# An antibody Fv against the antitoxin HigA

The target is HigA from Eubacteriales, the antitoxin of a bacterial toxin–antitoxin pair. The sequence shown may be a single domain of the protein.

Target sequence: MDDLKRHLQESLNDPAFRKVWAETEPEYQVVRQLIATRLNKGLTQKELAKLVGTTQSTIARIENGGQNVSIRTLSKLASALESEVKITLQPR

Starting Fv: VH: QVQLVQSGAEVKKPGSSVKVSCKASGGSFRYHAYHWVRQAPGQGLEWMGGIFPSEGTTDYNQRFKGRVTITADESTSTAYMELSSLRSEDTAVYYCARLGPSGDEEDSLGYWGQGTLVTVSS VL: DIVMTQTPLSLSVTPGQPASISCRSSQSLLGFDDDNYLHWYLQKPGQSPQLLIYFASNRASGVPDRFSGSGSGTDFTLKISRVEAEDVGVYYCMQEPTDPLTFGQGTKLEIK

Predicted starting complex, target first:
Amino acid sequence: MDDLKRHLQESLNDPAFRKVWAETEPEYQVVRQLIATRLNKGLTQKELAKLVGTTQSTIARIENGGQNVSIRTLSKLASALESEVKITLQPR
Amino acid sequence: QVQLVQSGAEVKKPGSSVKVSCKASGGSFRYHAYHWVRQAPGQGLEWMGGIFPSEGTTDYNQRFKGRVTITADESTSTAYMELSSLRSEDTAVYYCARLGPSGDEEDSLGYWGQGTLVTVSS
Amino acid sequence: DIVMTQTPLSLSVTPGQPASISCRSSQSLLGFDDDNYLHWYLQKPGQSPQLLIYFASNRASGVPDRFSGSGSGTDFTLKISRVEAEDVGVYYCMQEPTDPLTFGQGTKLEIK
């Protein structure tokens, strides 16, 4: 289990953290899908960085934290991974 | 909190090699870049290279072509920089750093070691 | 290599007065994600550099709000609205989007 997954497990025991998590979960889901897609294509972070014209540090930062990735940036990453972005707003 | 602790000062003769260590604690080691930056006395900062431990990929400043080797040991959370064929011009303080910010996470934003003075004298 | 040019290289400021440092890059630092990959560091006497500003305009944790960064593309500015004695040291800009990573020459700030 990587450090991000372990930290998340421990933090979900905190009710205040769970509230923040629910508000930010889409960002973490995007990051997880990005990582999975990159790995399914057999690409390293360095190789993806080269495809989009950035640094490996930038790709690593995007994948390490649930930071707010713009839809425009996500589209560029998805294009480099020969993938499409599909966003759905679902009623609760 | 991330801390980067470097090995101690060294005095070296021209033509020899030096290997400086940088132990990271207080955070994930594997998923961050570790950079080496040197500063000659009275001079500015010069990037030497860096490593991404998770992929084992390295980048080097071509000014040091063939003289710098950067490695990492995940089991000890330690990065290393080896500079060979030392000259008097290599006298400098050598820093390890996690450079460049990560989005909302301040832990990735510019942690620097204390520096290691390497003196090259005949 | 991207050349980073800082002006001035030396600055002597009366406490309480503003200071401004310019950093110009030989190529645009606008990244693929529309951020400007320009960071500012302060090296206080006898210390390691410390991050002040990241992505041109964001203050690092613990950095007083009298520090601000601005600019885009090739022209960037660090401002200190009211200089204090603890602000002495050498200020460096650094670009990240292109290897080798390069720093400006540094701007030495002194109190007069």

Residues are numbered sequentially along each chain, not by an antibody convention. All structures and effects on binding are computed predictions, plausible but unmeasured.

The site spans helices and their connecting loops. It offers basic side chains (Arg38, Lys46, Arg61, Arg72, Lys76), neutral polar ones (including Gln45, Gln56, Ser57, Asn64 and Gln67) and the hydrophobic Val52, Ile62 and Leu77.

In the starting Fv, heavy-chain Glu55 and Asp59 form salt bridges with HigA Arg38 and Lys46, while light-chain Asp34 and Glu96 pair with HigA Arg72 and Arg61. Heavy-chain Phe52 lies across HigA Gln56, Ser57 and Ala60, and light-chain Phe32 meets the hydrophobic residues.

## 1. Heavy-chain leucine 99 to glutamate and serine 102 to leucine

Predicted binding is weaker with these CDR-H3 mutations, so the starting Fv remains the current lead. Leu99 only grazes HigA Arg61, whereas Glu99 hydrogen-bonds to HigA Ser57. Ser102 has marginal contacts, and Leu102 has no steady ones.

Salt bridges to HigA Lys50 and Arg61 appear elsewhere, but heavy-chain Phe52 loses its packing against HigA Ser57 and Ala60, and the heavy-chain Tyr31 backbone releases HigA Asn64. The new polar contacts may not repay these losses, though neither mutation can be blamed alone.

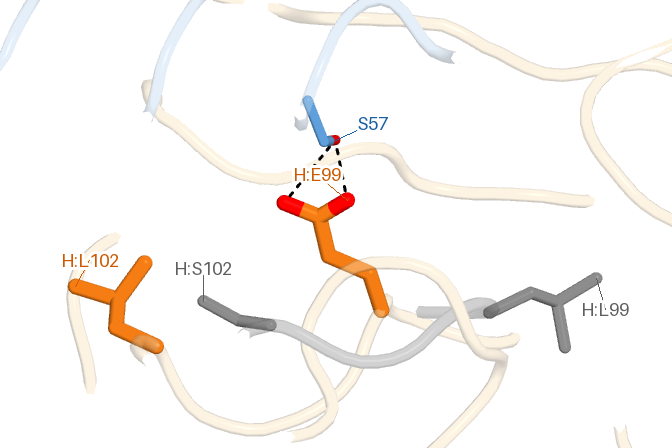
Heavy-chain leucine 99 to glutamate and serine 102 to leucine near HigA Ser57, with the old binder laid onto the new pose, old side chains gray, new ones orange and the target blue. In every panel, a dashed line is a polar contact in that particular model; some don't hold up in repeat predictions, and the text doesn't count them.

## 2. Heavy-chain serine 54 to asparagine and glycine 103 to alanine

This pair leaves predicted affinity about the same and is not kept. Asn54 turns a glancing contact with HigA Gln45 into a hydrogen bond. Position 103 stays peripheral, brushing HigA Gly65 and Gly66 instead of Arg61 and Gln67. A new hydrogen bond often just replaces one to water, which may be the case here.

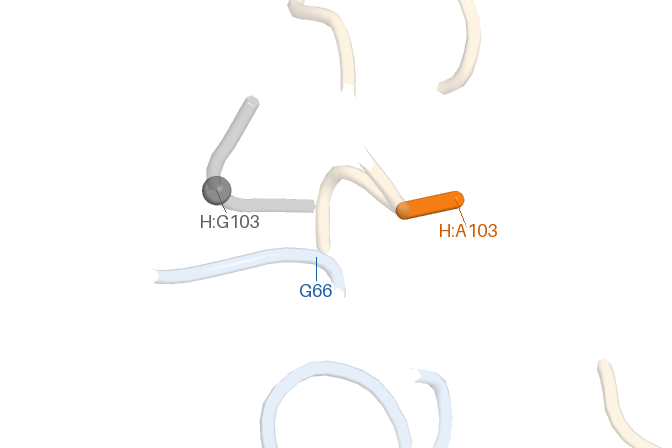
Heavy-chain glycine 103 to alanine near HigA Gly66, with the old binder laid onto the new pose.

## 3. Heavy-chain leucine 99 to tyrosine

The mutation is expected to hurt, and the current lead stands. Tyr99 packs against HigA Ser57, where leucine only skims HigA Arg61, so the contacts do not explain the decline. Leucine may better suit the shape of the CDR-H3 base.

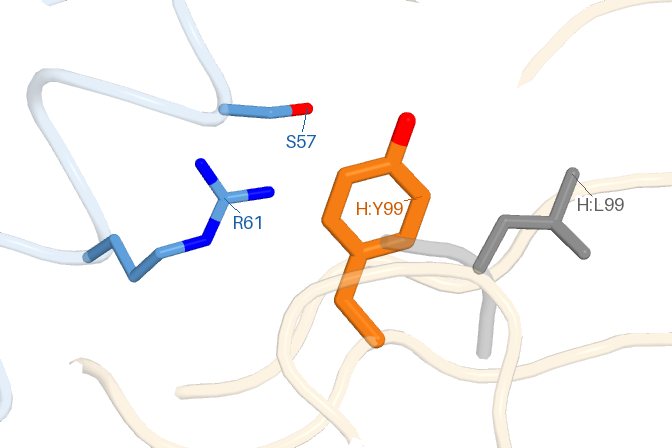
Heavy-chain leucine 99 to tyrosine beside HigA Ser57 and Arg61, with the old binder overlaid on the new pose.

## 4. Heavy-chain serine 102 to methionine

Predicted binding is essentially unchanged, and serine stays. Its faint contacts with HigA Arg61 and Gln67 give way to faint ones with Asn64 and Gly66, while heavy-chain Phe52 stops packing against HigA Ala60. The longer, hydrophobic side chain apparently finds no pocket to fill.

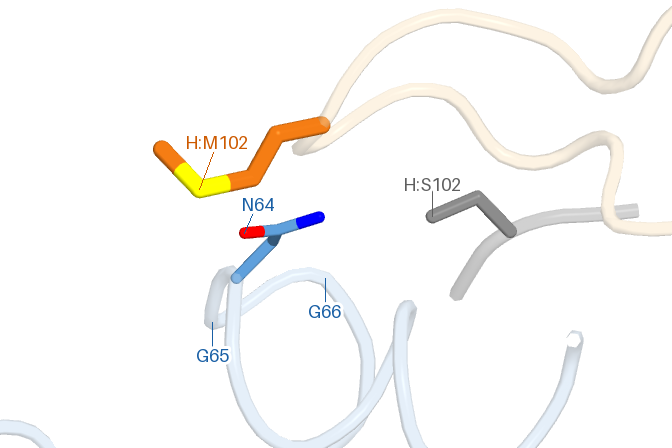
Heavy-chain serine 102 to methionine near HigA Asn64, Gly65 and Gly66, with the old binder overlaid on the new pose.

## 5. Heavy-chain alanine 33 to phenylalanine and aspartate 104 to asparagine

Predicted affinity increases, and this design becomes the current lead. Ala33 scarcely reaches HigA Ser57, but the Phe33 ring packs against both Gln56 and Ser57. Heavy-chain Phe52 gives up those two residues and settles against HigA Gln45. Also in the heavy chain, His32 gains a hydrogen bond to HigA Asn64, Thr57 packs against HigA Thr44, and Glu55 loses its bond to HigA Gln56.

Position 104 makes no steady contact in either form. The ring is therefore the likelier contributor, although this step does not separate the two mutations.

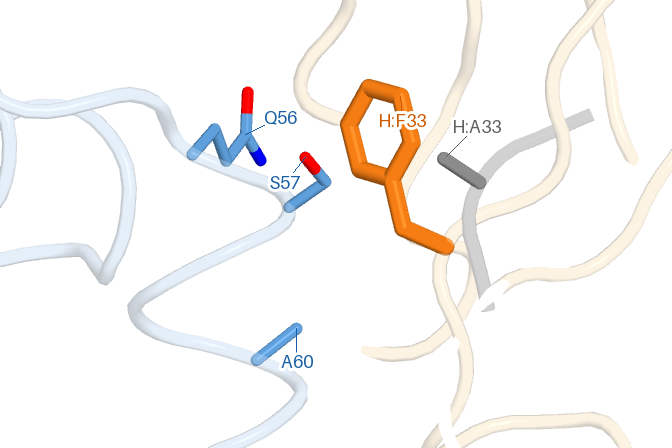
Heavy-chain alanine 33 to phenylalanine, with HigA Gln56, Ser57 and Ala60.

## 6. Light-chain aspartate 33 to lysine and proline 97 to asparagine

The variant is inferior by the score and is set aside. Lys33 keeps the aspartate's packing against HigA Thr73 and reaches HigA Ile62 too. Asn97, like proline, only brushes the HigA loop from Gly53 to Thr55.

Elsewhere, hydrogen bonds to HigA Asn64 and Gln67 disappear, as does the packing of heavy-chain Thr57 against HigA Lys46. A positive charge may sit poorly near HigA Arg72 and Lys76, but its effect is not isolated.

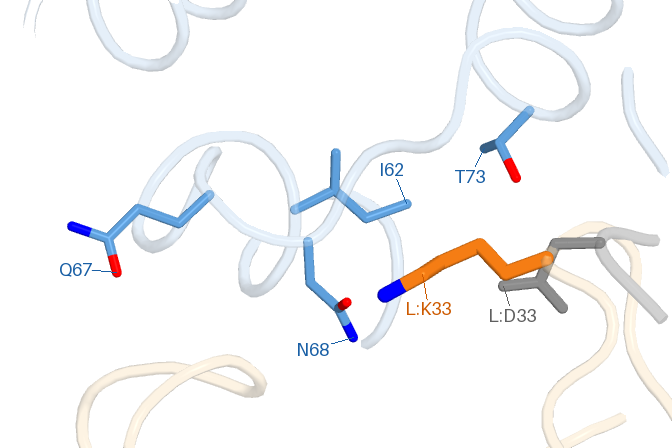
Light-chain aspartate 33 to lysine among HigA Ile62, Gln67, Asn68 and Thr73.

## 7. Heavy-chain phenylalanine 33 to serine

Predicted affinity decreases, so Phe33 is retained. Serine hardly touches HigA Ser57, and the pose shifts. Heavy-chain Phe52 returns to HigA Gln56 and Ser57, and heavy-chain His32 loses its bond to HigA Asn64, largely undoing step 5. Because heavy-chain Asn104 is still present, this result shows that the ring matters in its own right, probably by covering a surface that small side chains cannot.

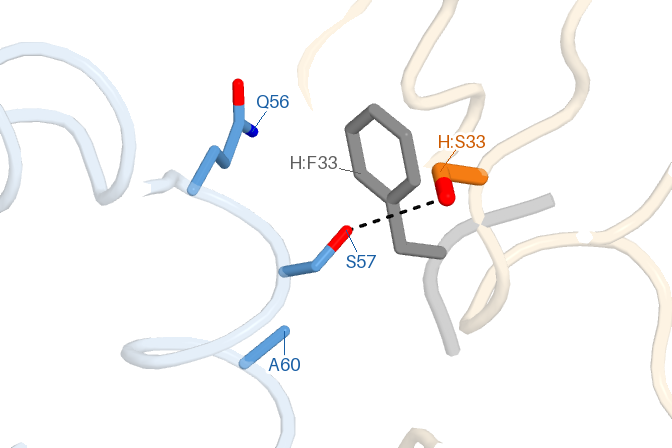
Heavy-chain phenylalanine 33 to serine, with HigA Gln56, Ser57 and Ala60.

## 8. Heavy-chain phenylalanine 52 to threonine

With threonine, predicted binding is stronger, and the mutation joins the current lead. Phe52 offers only packing, against HigA Gln45 and Ala60. Thr52 still packs against Gln45 and hydrogen-bonds to both HigA Gln45 and Gln56, and the heavy-chain Thr57 backbone gains a bond to the latter.

A hydroxyl can donate and accept hydrogen bonds, which suits glutamine amides. With heavy-chain Phe33 covering the adjacent surface, a small polar residue seems more useful here than a second ring.

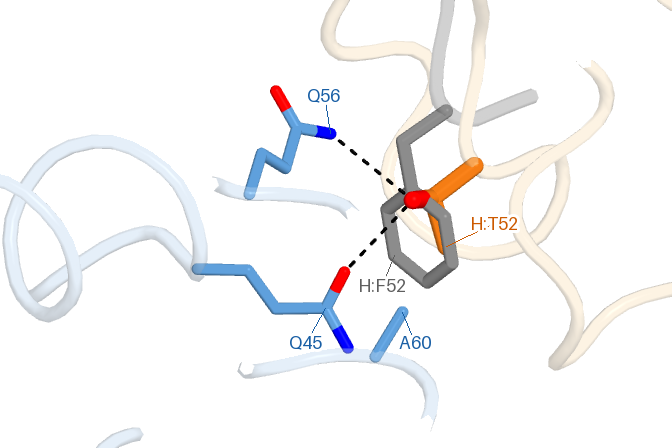
Heavy-chain phenylalanine 52 to threonine beside HigA Gln45, Gln56 and Ala60.

## 9. Heavy-chain proline 101 to tyrosine and light-chain proline 97 to threonine

The design is about level by the score, and neither mutation is carried forward. Pro101 packs against HigA Arg61 and bonds to it through the backbone, whereas Tyr101 only grazes that region. Thr97 stays marginal, and light-chain Glu96 loses its backbone bond to HigA Thr55. The contacts do not reveal why these losses cost so little.

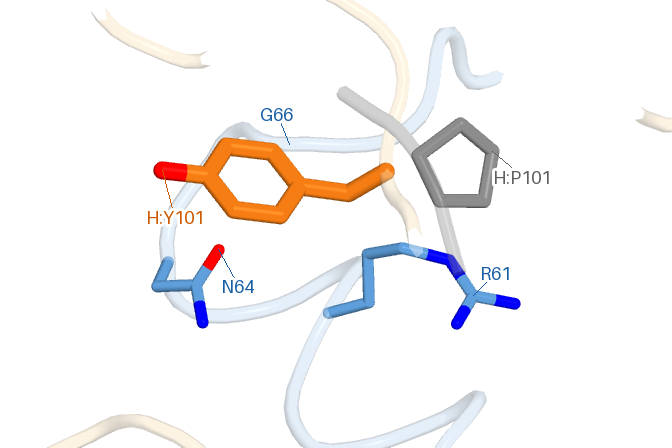
Heavy-chain proline 101 to tyrosine near HigA Arg61, Asn64 and Gly66.

## 10. Heavy-chain glutamate 106 to tyrosine and light-chain phenylalanine 55 to histidine

Together these mutations are expected to hurt, and both are dropped. Glu106 has no steady contact, and Tyr106 merely brushes HigA Gln67. His55 trades the phenylalanine's packing against HigA Gln67 for a hydrogen bond to HigA Arg61.

The pose shifts, adding hydrogen bonds to HigA Ser57 and Thr73 but breaking those to Lys76 and Gln67, along with the salt bridge from heavy-chain Asp59 to HigA Lys46. The cost may lie in this wider rearrangement.

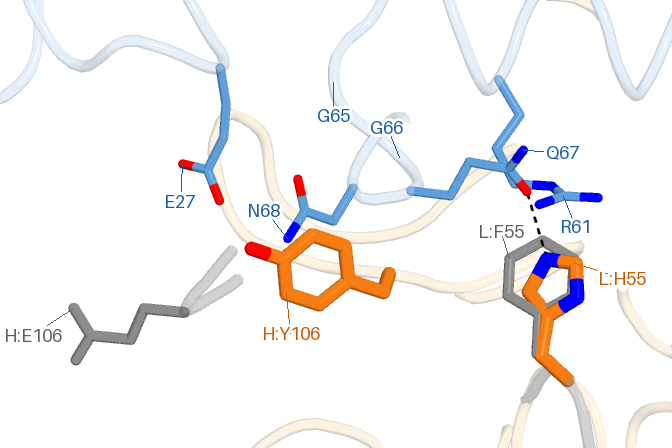
Heavy-chain glutamate 106 to tyrosine and light-chain phenylalanine 55 to histidine near HigA Arg61, Gly66 and Gln67, with the old binder laid onto the new pose.

## 11. Heavy-chain tyrosine 31 to histidine and light-chain phenylalanine 32 to glycine

Predicted binding is far weaker, leaving the current lead in place. Phe32 nestles among HigA Val52, Thr54, Ile62, Thr73, Lys76 and Leu77, with a backbone hydrogen bond to Lys76. Glycine retains only fleeting contacts, and neighboring light-chain Asp33 stops packing against HigA Thr73.

His31 makes a backbone bond to HigA Asn64, which Tyr31 only grazes in the current lead, but heavy-chain His32 loses its own bond there. Uncovering the hydrophobic patch is the most plausible cause, though the mutations are not tested separately.

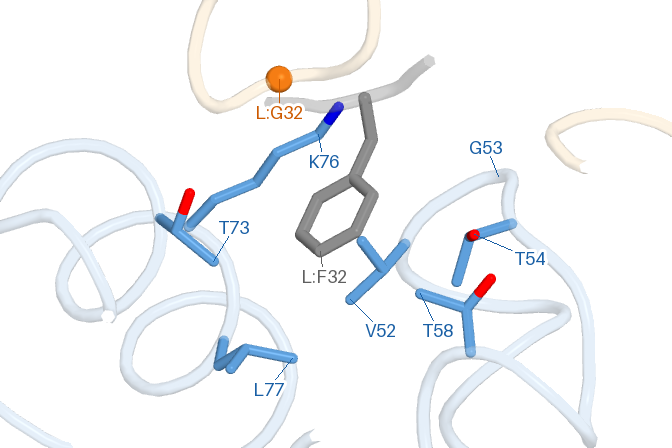
Light-chain phenylalanine 32 to glycine, with HigA Val52, Thr54, Thr73, Lys76 and Leu77.

## 12. Light-chain tyrosine 37 to aspartate

Predicted affinity hardly moves, and tyrosine stays. Tyr37 packs against HigA Thr58 and hydrogen-bonds to HigA Gln67, while Asp37 does neither. Other light-chain residues appear to compensate: Asp35 takes up a bond to HigA Gln67, and Phe55 packs against HigA Arg61.

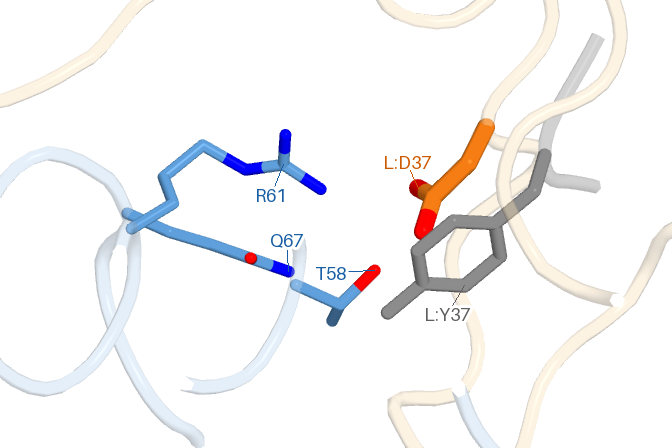
Light-chain tyrosine 37 to aspartate beside HigA Thr58, Arg61 and Gln67.

## 13. Heavy-chain leucine 99 to arginine and light-chain glutamate 96 to tryptophan

This design is far inferior by the score and is discarded. Glu96 forms a salt bridge with HigA Arg61 and hydrogen bonds with HigA Ser57 and Thr55. Trp96 replaces these with packing against the latter two. Arg99 bonds to the backbone of HigA Asn64 and presses against HigA Arg61, which leucine only skims. The salt bridge to HigA Lys46 also breaks.

HigA Arg61 thus loses a countercharge and gains a like-charged neighbor, a likely penalty to which either mutation could contribute.

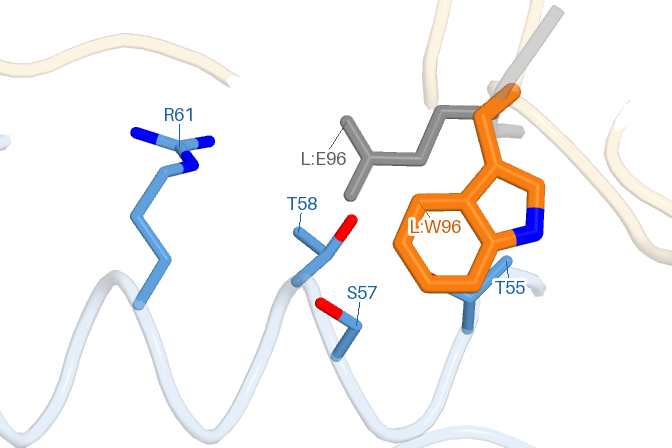
Light-chain glutamate 96 to tryptophan among HigA Thr55, Ser57, Thr58 and Arg61.

## 14. Heavy-chain tyrosine 34 to isoleucine and light-chain proline 97 to valine

The pair is expected to help, and both enter the current lead. Position 34 has no steady target contact before or after, and Val97 brushes HigA Gly53 to Thr55 much as proline does. Binder backbone bonds to HigA Lys46 and Thr55 are even lost, so the contacts do not explain the gain. Better internal packing or loop geometry is possible, from either mutation.

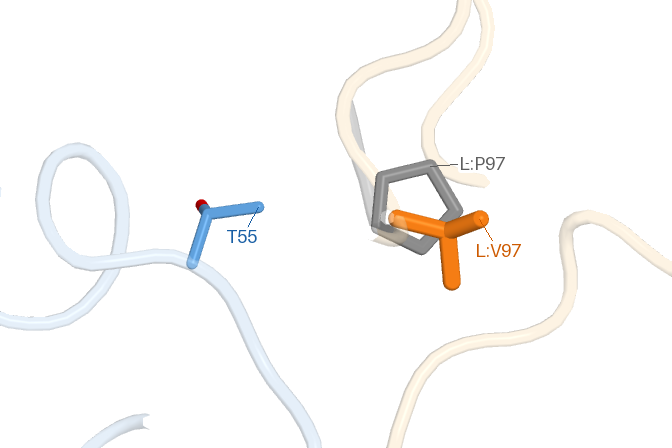
Light-chain proline 97 to valine near HigA Thr55.

## 15. Heavy-chain threonine 52 to phenylalanine

Predicted affinity decreases with this reversion, so Thr52 is kept. The ring again packs against HigA Gln45 and Ala60 but cannot supply the hydroxyl's bonds to Gln45 and Gln56. Heavy-chain Thr57 and Thr58 gain bonds to HigA Gln56 and Lys46, apparently without making up the difference. The preference seen in step 8 holds in this later background.

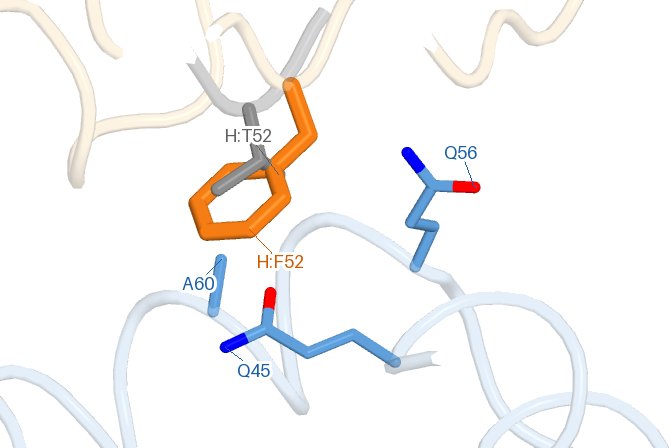
Heavy-chain threonine 52 to phenylalanine beside HigA Gln45, Gln56 and Ala60.

## The final design

The best design is that of step 14, with predicted binding far stronger than at the start and a confidently modeled interface. Its new residues are heavy-chain Phe33, Ile34, Thr52 and Asn104, and light-chain Val97.

Final Fv: VH: QVQLVQSGAEVKKPGSSVKVSCKASGGSFRYHFIHWVRQAPGQGLEWMGGITPSEGTTDYNQRFKGRVTITADESTSTAYMELSSLRSEDTAVYYCARLGPSGNEEDSLGYWGQGTLVTVSS VL: DIVMTQTPLSLSVTPGQPASISCRSSQSLLGFDDDNYLHWYLQKPGQSPQLLIYFASNRASGVPDRFSGSGSGTDFTLKISRVEAEDVGVYYCMQEVTDPLTFGQGTKLEIK

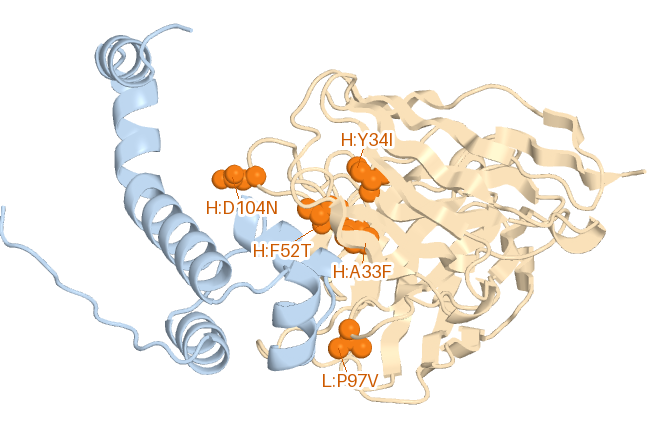
The whole final complex, with HigA pale blue, the Fv pale orange and side chains that differ from the start as orange spheres.

## What HigA wants from a binder

The predictions favor a phenylalanine ring at heavy-chain position 33, over HigA Gln56 and Ser57, paired with a small hydroxyl-bearing threonine at heavy-chain 52 for HigA Gln45 and Gln56. Single mutations support both. Paired mutations also point to an aromatic residue at light-chain 32 for the hydrophobic patch and an acid at light-chain 96 for HigA Arg61. Acids at heavy-chain 55 and 59 and light-chain 34 complete the modeled salt bridges, though they are never varied.

The predictions disfavor shrinking either ring or replacing heavy-chain Leu99 with tyrosine. Less certainly, they disfavor a charge at that position and added positive charge facing this basic site. Heavy-chain 102 and light-chain 37 each tolerate a substitution without gain, and a new contact is no guarantee of stronger predicted binding, particularly when it displaces existing ones.